# Shaping a minibinder against ribonuclease H

The binder covered a largely helical patch of bacterial ribonuclease H, where tryptophans and a tyrosine lie among loops and charged side chains. It was an 89-residue minibinder that met this surface with two helices.

Target sequence: MNEWEAYVDGSYYNHKVGYGAVIIHKNKVKSELFGSVPEEFSHSRQVGGELFAVIQVVKWCQKENITKITIYFDYWGIQKWVTGDWKTNISLTKNYTDFINHSPIQIHWQKVKSHSGNLWNQRADELAKKGANGIG

Starting binder: SNERERLIRRLKKEITDLKTNIEFDEIFIKMDKKGYEHDKRKVEKKGSATKKDRDELASMQEDIAHHKRLLKEDKAGLKRTKAELKAAQ

A model of the two together, with the target as the first chain:
């Protein structure tokens, strides 16, 4: 099974924004990404964090020579801007969309169901909070 | 005093940040609403809504509600911070 998966999240904690991602292959955690976000992502709170998390996953895939991944996301704009179903009207969403659409990575988008109790989504949230907080 | 000057500087920066956050909240509410109406119209054009369609539209309404809560919180924070600044001056 060559399926790669990532769960992404953003968090607003202590007036700071963080991002988190859990990258999974063969049902095992391969990598955990987290950190703060650049200023241009910080004013959109958790949406900015989630956008940045997707960017970091795609960059990670490029570095690791992974060409196909399923990304589990929460905020509808994460997918809808990339597919063109929603218009991008500010530099934040335009830059995100342009980066993703010019990437060689084939992304399959999967919306995370609210209240599903998904363990990997919970871990991505924990990582995003760590990134916002600046500690492990 | 230096402590009072630092407080005033901090409050002024916080006011600026809150105003920026409010601008983004309003932008995202507008984008969320437009996206919701677009997808709702696509469902109506089909003639009938599936459970998946209803669930997705409901989750988009949850996104709108979330951003509206952020806006309300930011506006309240701005009002309080402006009052704190006035008292410190």
């Amino acid at each position: 099974m060559n399926e790669w998966e990532a769960y992404v999240d953003g968090s607003y904690y202590n007036h700071k924004v963080g991002y988190g991602a859990v990258i999974i292959h063969k049902n095992k955690v391969k990598s955990e990404l987290f950190g703060s976000v650049p200023e241009e992502f910080s004013h959109s709170r958790q949406v900015g964090g989630e956008l940045f998390a997707v960017i970091q996953v795609v960059k990670w895939c490029q570095k690791e020579n992974i060409t196909k991944i399923t990304i589990y996301f929460d905020y509808w704009g994460i997918q809808k801007w990339v597919t063109g179903d929603w218009k991008t009207n500010i530099s934040l969403t335009k830059n995100y969309t342009d980066f993703i659409n010019h990437s060689p990575i084939q992304i399959h988008w999967q919306k995370v169901k609210s209240h599903s109790g998904n363990l990997w989504n919970q871990r991505a949230d924990e990582l995003a909070k760590k990134g916002a907080n600046g500690i492990g | 005093s230096n402590e009072r000057e630092r407080l005033i500087r901090r409050l002024k920066k916080e006011i600026t940040d809150l105003k920026t956050n409010i601008e983004f909240d309003e932008i995202f509410i507008k984008m969320d609403k437009k996206g919701y109406e677009h997808d709702k119209r696509k469902v109506e054009k089909k003639g009938s809504a599936t459970k998946k369609d209803r669930d997705e539209l409901a989750s988009m309404q949850e996104d709108i509600a979330h951003h509206k809560r952020l806006l309300k919180e930011d506006k309240a924070g701005l009002k309080r911070t402006k009052a704190e600044l006035k008292a410190a001056q």

The structures were computed, not measured, so every effect on binding should be read as a prediction. Each trial applied its swaps to the best design so far and was compared with it.

## Trial 1: Y36→H + L70→M

The binder's Y36, on helix 1, grazed target W86, while L70, on helix 2, just reached target R45. The pair was predicted to be neutral and was not kept. H36 remained marginal, and although M70 settled against R45, that contact brought no evident gain.

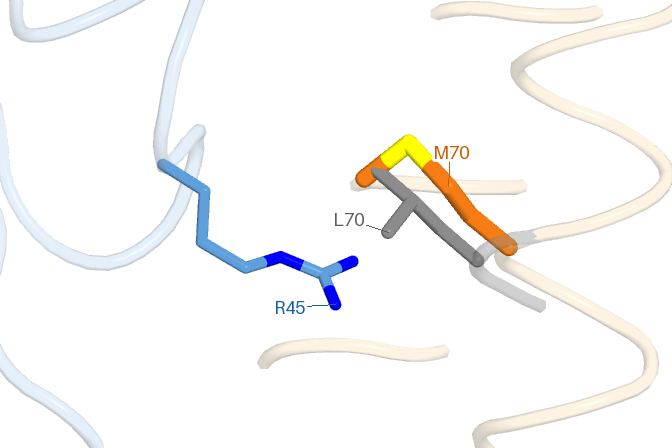
L70→M beside target R45, with the old side chain gray, the new one orange and the target's residues blue. Throughout, dashed lines are the polar contacts of just the one model drawn; some don't hold up in repeat predictions, and the text doesn't count them.

## Trial 2: G35→M + M60→W

G35, on helix 1, skimmed target W86, and M60, on helix 2, rested on target W76 and W86. This variant was expected to be a much weaker binder and was dropped. Both new side chains touched W86, but binder D39 lost its salt bridge to target K80, and binder D32 and E56 lost packing. The added bulk may have pushed the helices out of place, though neither swap was tested alone.

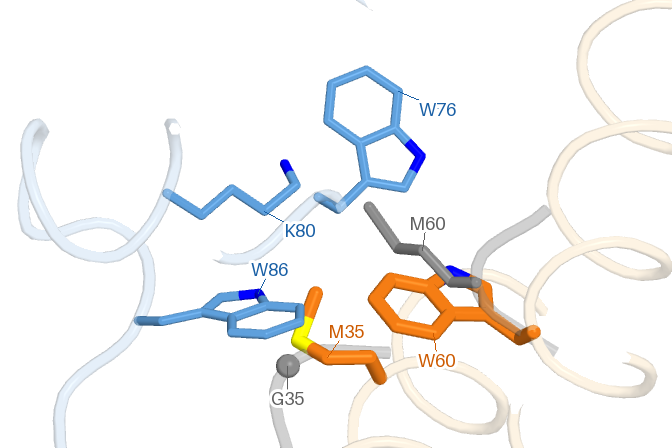
M60→W and G35→M with target W76, K80 and W86.

## Trial 3: E56→K

E56, on helix 2, lay against target W76. Reversing its charge was predicted to be tolerated, without earning a place in the design. K56 still touched the ring despite sitting near the positive target K80, suggesting that charge mattered little here.

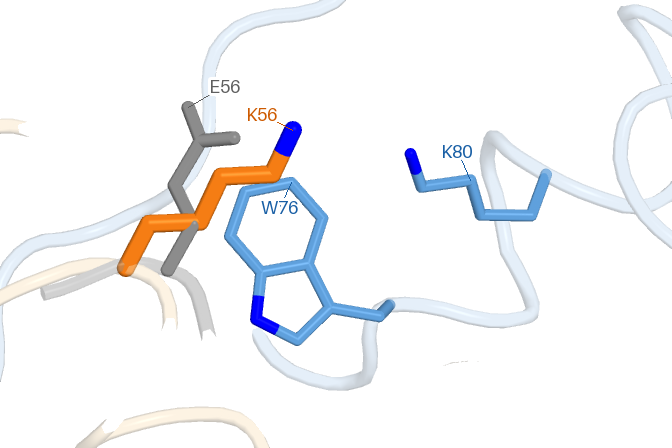
E56→K near target W76 and K80.

## Trial 4: D32→L

D32, on helix 1, packed against target Y75 and hydrogen-bonded to it. The leucine variant ranked about level and was set aside. L32 gave up the bond but touched both Y75 and target W86, while binder G35 and D39 gained hydrogen bonds to W86. These gains may have offset the loss.

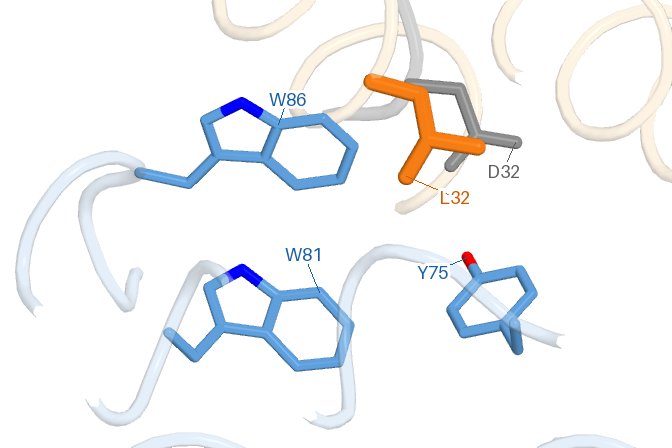
D32→L among target Y75, W81 and W86.

## Trial 5: D74→S

The binder's D74, on helix 2, formed a salt bridge with target R45. Serine was predicted to leave binding essentially unchanged, so aspartate stayed. S74 and the backbone of binder L70 both hydrogen-bonded to R45, apparently an adequate substitute for the charge pair.

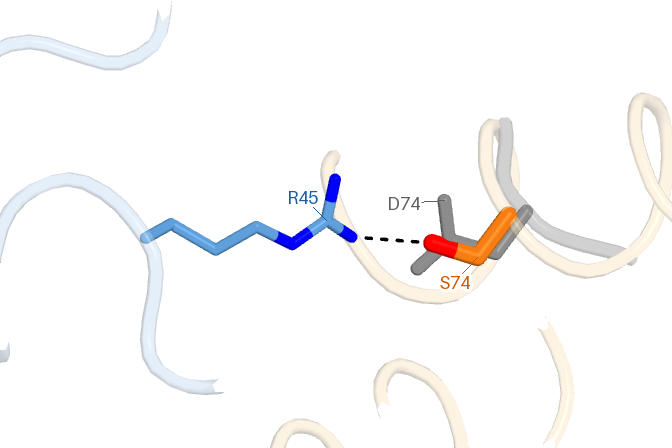
D74→S beside target R45.

## Trial 6: F28→P + K42→R

On helix 1, F28 nestled among target S44, V47, Y75 and W81, whereas K42 only brushed target D85. The combination was predicted to be severely damaging and was discarded. No reliable bound arrangement emerged, so new contacts could not be read. Proline is the likelier cause, since it removes a well-packed ring and disrupts helical hydrogen bonding, but it was not tested separately.

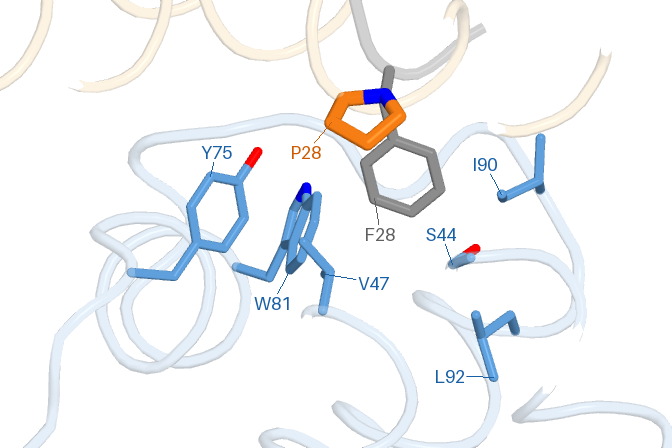
F28→P with target S44, V47, Y75, W81, I90 and L92.

## Trial 7: F24→M + S59→M

F24, on helix 1, leaned on target H43, and S59, on helix 2, hydrogen-bonded to target W76. Together the swaps were predicted to weaken binding, and both were dropped. M24 kept H43 and added target I90, but M59 lost the bond and only grazed target K111 and S114. That lost bond was a plausible, unproven cause.

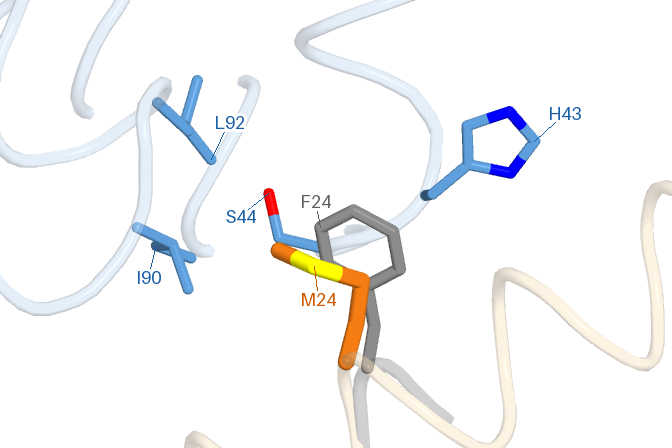
F24→M near target H43, S44, I90 and L92.

## Trial 8: E56→A

Binder E56, with its contact to target W76, was now shortened to alanine. The swap was predicted to be neutral and was not adopted. A56 still touched W76, and binder S59 gained a hydrogen bond to target K111. As with lysine, the acidic group seemed dispensable.

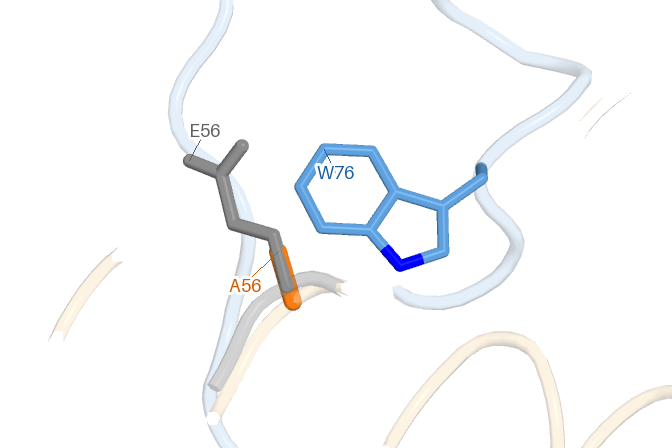
E56→A beside target W76.

## Trial 9: M31→E + D32→E

On helix 1, M31 rested on target W81, and D32 was bonded to target Y75. The variant ranked much the same, leaving the starting design in place. E31 traded W81 for packing on target W86 and a hydrogen bond to target N89. E32 kept the Y75 bond and also reached W86. The neighboring loop apparently offered polar alternatives to hydrophobic contact.

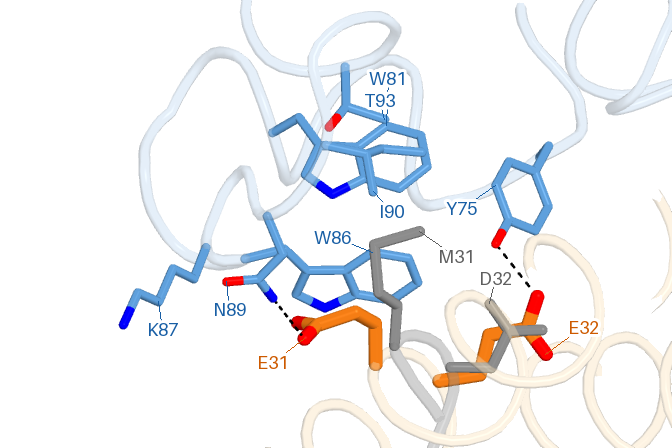
M31→E and D32→E near target Y75, W81, W86 and N89.

## Trial 10: F24→Y + H67→F

Binder F24 lay against target H43, and H67, on helix 2, against target Y75. This pair was predicted to be beneficial and became the best design so far.

Y24 added contact with target S44, while F67 spanned target Y75 and V47. Binder D32, G35 and D39 also engaged target W86, although binder N21 lost a hydrogen bond to H43. Phenylalanine plausibly suited the nonpolar valine and tyrosine ring better than histidine did, but the credit belongs to the pair.

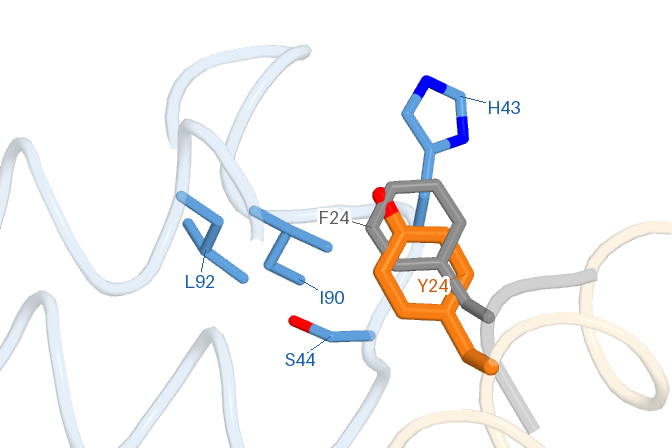
F24→Y with target H43, S44, I90 and L92.

## Trial 11: N21→T

N21, on helix 1, packed against target R45. With threonine, the design was expected to be a weaker binder, and it was rejected. T21 scarcely reached target H43 or R45. Binder D25 also lost its salt bridge to R45, and binder D63 its bond to the target W76 backbone. The short, branched side chain probably gave the arginine too little support.

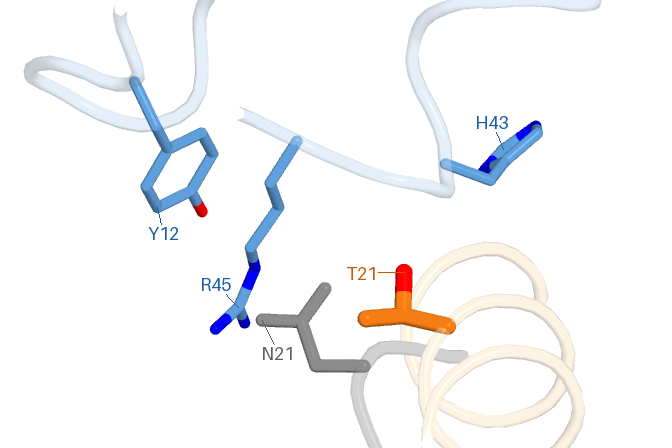
N21→T near target Y12, H43 and R45.

## Trial 12: Y24→Q + L70→M

Binder Y24 touched target H43 and S44, and L70 lay at the fringe of target R45. The swaps were predicted to be tolerated but were not retained. Q24 kept H43 and hydrogen-bonded to S44, while M70 stayed peripheral. An aromatic ring therefore seemed optional at position 24, hinting that F67 mattered more in trial 10.

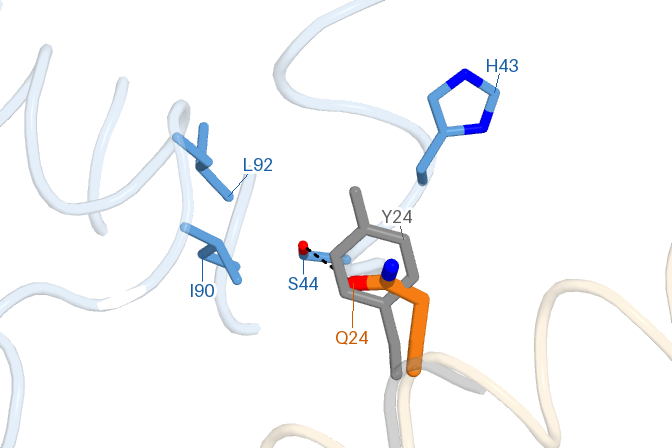
Y24→Q near target H43, S44, I90 and L92.

## Trial 13: S59→E

Binder S59 both touched and hydrogen-bonded to target W76. Glutamate was predicted to be deleterious, so serine stayed. E59 formed a salt bridge with target K111 but left W76, and binder D63 lost its bond to the W76 backbone. Binder D32 and G35 lost contacts with target W86. Like methionine earlier, the longer side chain abandoned W76, suggesting that a small polar residue fitted best.

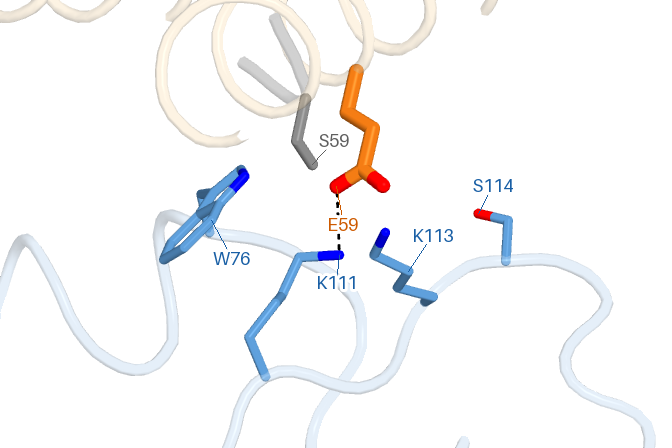
S59→E among target W76, K111, K113 and S114.

## Trial 14: E14→Y + D32→V

On helix 1, E14 lay against target H15, while D32 touched target Y75 and W86 and hydrogen-bonded to the former. The variant ranked worse and was dropped. Y14 added a hydrogen bond to H15, and V32 kept only the packing. Binder Y24, F28 and M31 lost contact with target S44, V47 and W81, respectively.

Leucine had shed the same Y75 bond harmlessly. Valine's poor fit to helices, or a shift caused by Y14, was therefore a likelier explanation.

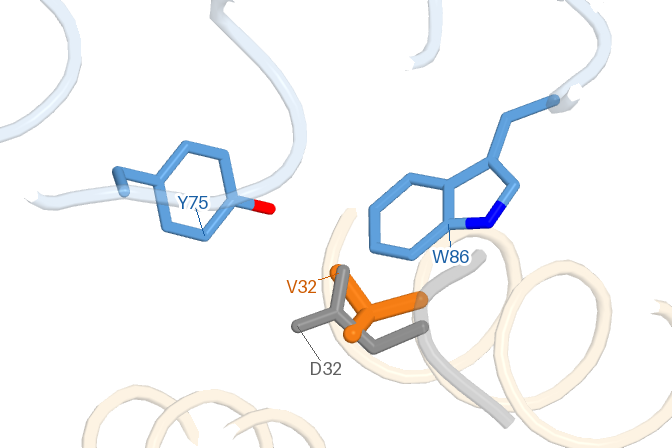
D32→V beside target Y75 and W86.

## Trial 15: N21→F

Binder N21, still resting on target R45, was replaced by phenylalanine. The swap was predicted to strengthen binding and was carried forward alongside Y24 and F67. F21 packed against target Y12, H43 and R45. A broad ring can lie against both aromatic neighbors and arginine's flat, charged end, which may explain why it helped where threonine hurt.

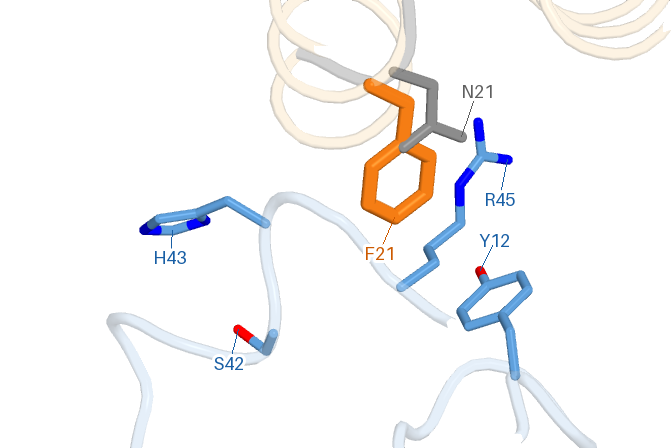
N21→F among target Y12, S42, H43 and R45.

## Trial 16: R80→K

The binder's R80, on helix 2, had no lasting contact with the target. Lysine was predicted to be neutral and was not kept. It made no steady contact either, as expected for a conservative swap away from the interface.

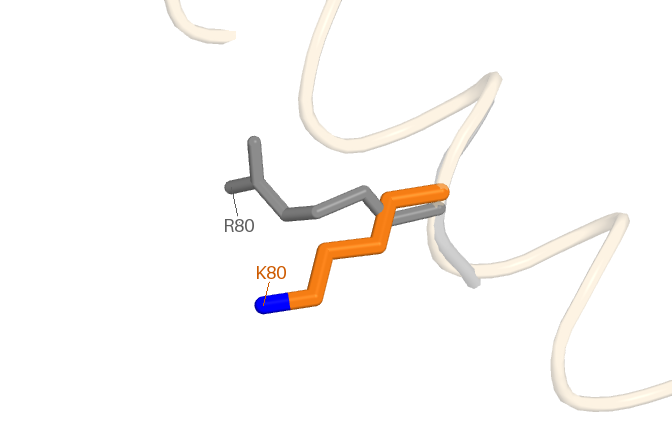
R80→K, with no target residue close enough to be drawn.

## Trial 17: M31→L + D39→E

On helix 1, M31 touched target W81, while D39 formed a salt bridge with target K80 and a hydrogen bond to target W86. Predicted binding hardly changed, and neither swap was adopted. L31 only skimmed W81. E39 preserved both bonds and packed on K80, but approached the negative target D85, which may have cancelled any gain.

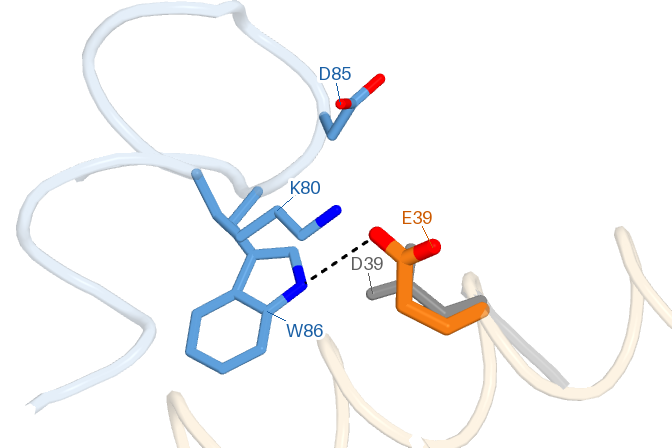
D39→E near target K80, D85 and W86.

## Trial 18: H38→K + D63→Y

H38, on helix 1, packed on target D85 and hydrogen-bonded to its backbone. D63, on helix 2, touched target Y75 and bonded to the target W76 backbone. The pair was predicted to be damaging and was discarded. K38 kept its bond but lost the packing. Y63 still touched Y75 but exchanged the W76 bond for one to target D74. Either loss could have been responsible.

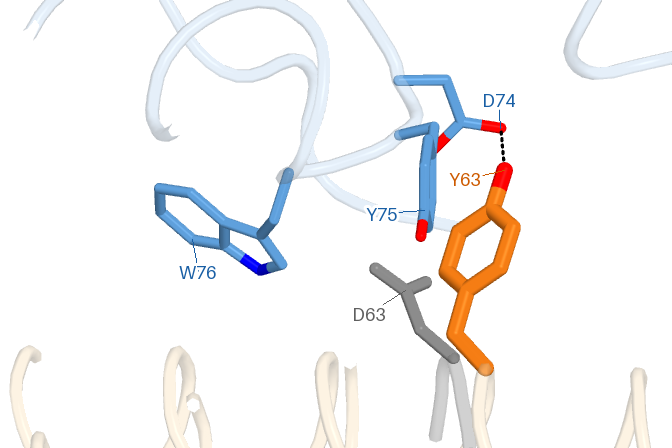
D63→Y with target D74, Y75 and W76.

## Trial 19: M31→F + M60→F

Binder M31 rested on target W81, and M60 on target W76 and W86. The variant ranked about equal, so both methionines stayed. F31 reached W81 and W86, and F60 kept the methionine's partners. However, binder D39 lost its salt bridge to target K80, and binder D32 and G35 lost contacts with W86. The extra aromatic surface seemingly just balanced what it displaced.

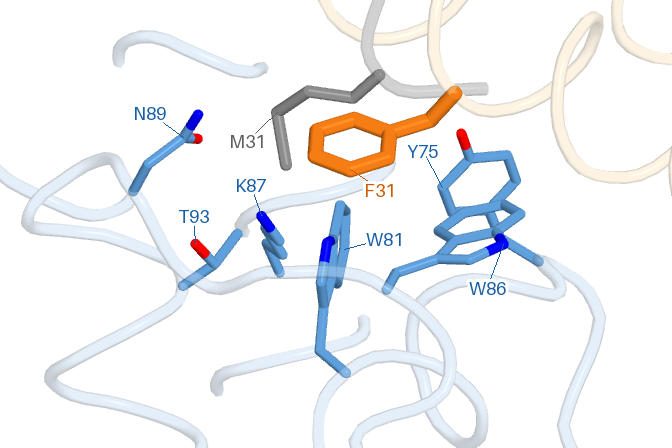
M31→F near target Y75, W81, W86 and N89.

## The resulting design

The best design overall carried N21→F + F24→Y + H67→F. It was expected to be a much stronger binder than the start, and its interface was modeled with confidence.

Final binder: SNERERLIRRLKKEITDLKTFIEYDEIFIKMDKKGYEHDKRKVEKKGSATKKDRDELASMQEDIAHFKRLLKEDKAGLKRTKAELKAAQ

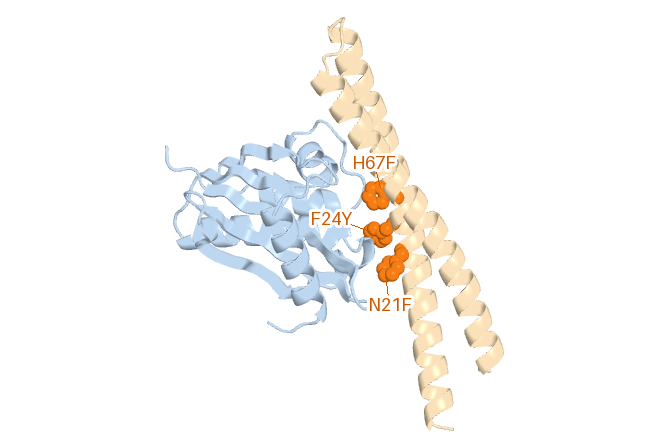
The final complex, with the target pale blue, the binder pale orange and the side chains that differ from the start as orange spheres.

## What this target wants

The predictions favor aromatic rings at binder position 21, against target Y12, H43 and R45, and at position 28, against target S44, V47 and W81. They also favor phenylalanine at 67, over target V47 and Y75, though it was introduced together with tyrosine at 24. That position needs a side chain reaching target H43, and glutamine also served.

Around target W76 and W86, the models favor a small hydrogen-bonding residue at binder position 59 and a hydrophobic one at 60. G35, H38 and D63 are best left alone, on evidence from paired swaps only. Acidic binder residues at 25, 39 and 74 complement target R45 and K80, although serine sufficed at 74. Binder positions 31, 56 and 70 appear permissive, and 32 accepted leucine or glutamate.

The predictions argue against proline at 28, threonine at 21, long side chains at 59, and enlarging 35 and 60 together. Valine at 32 is also suspect, though it was never isolated. A new salt bridge or hydrogen bond did not improve predicted binding when it came at the cost of established contacts.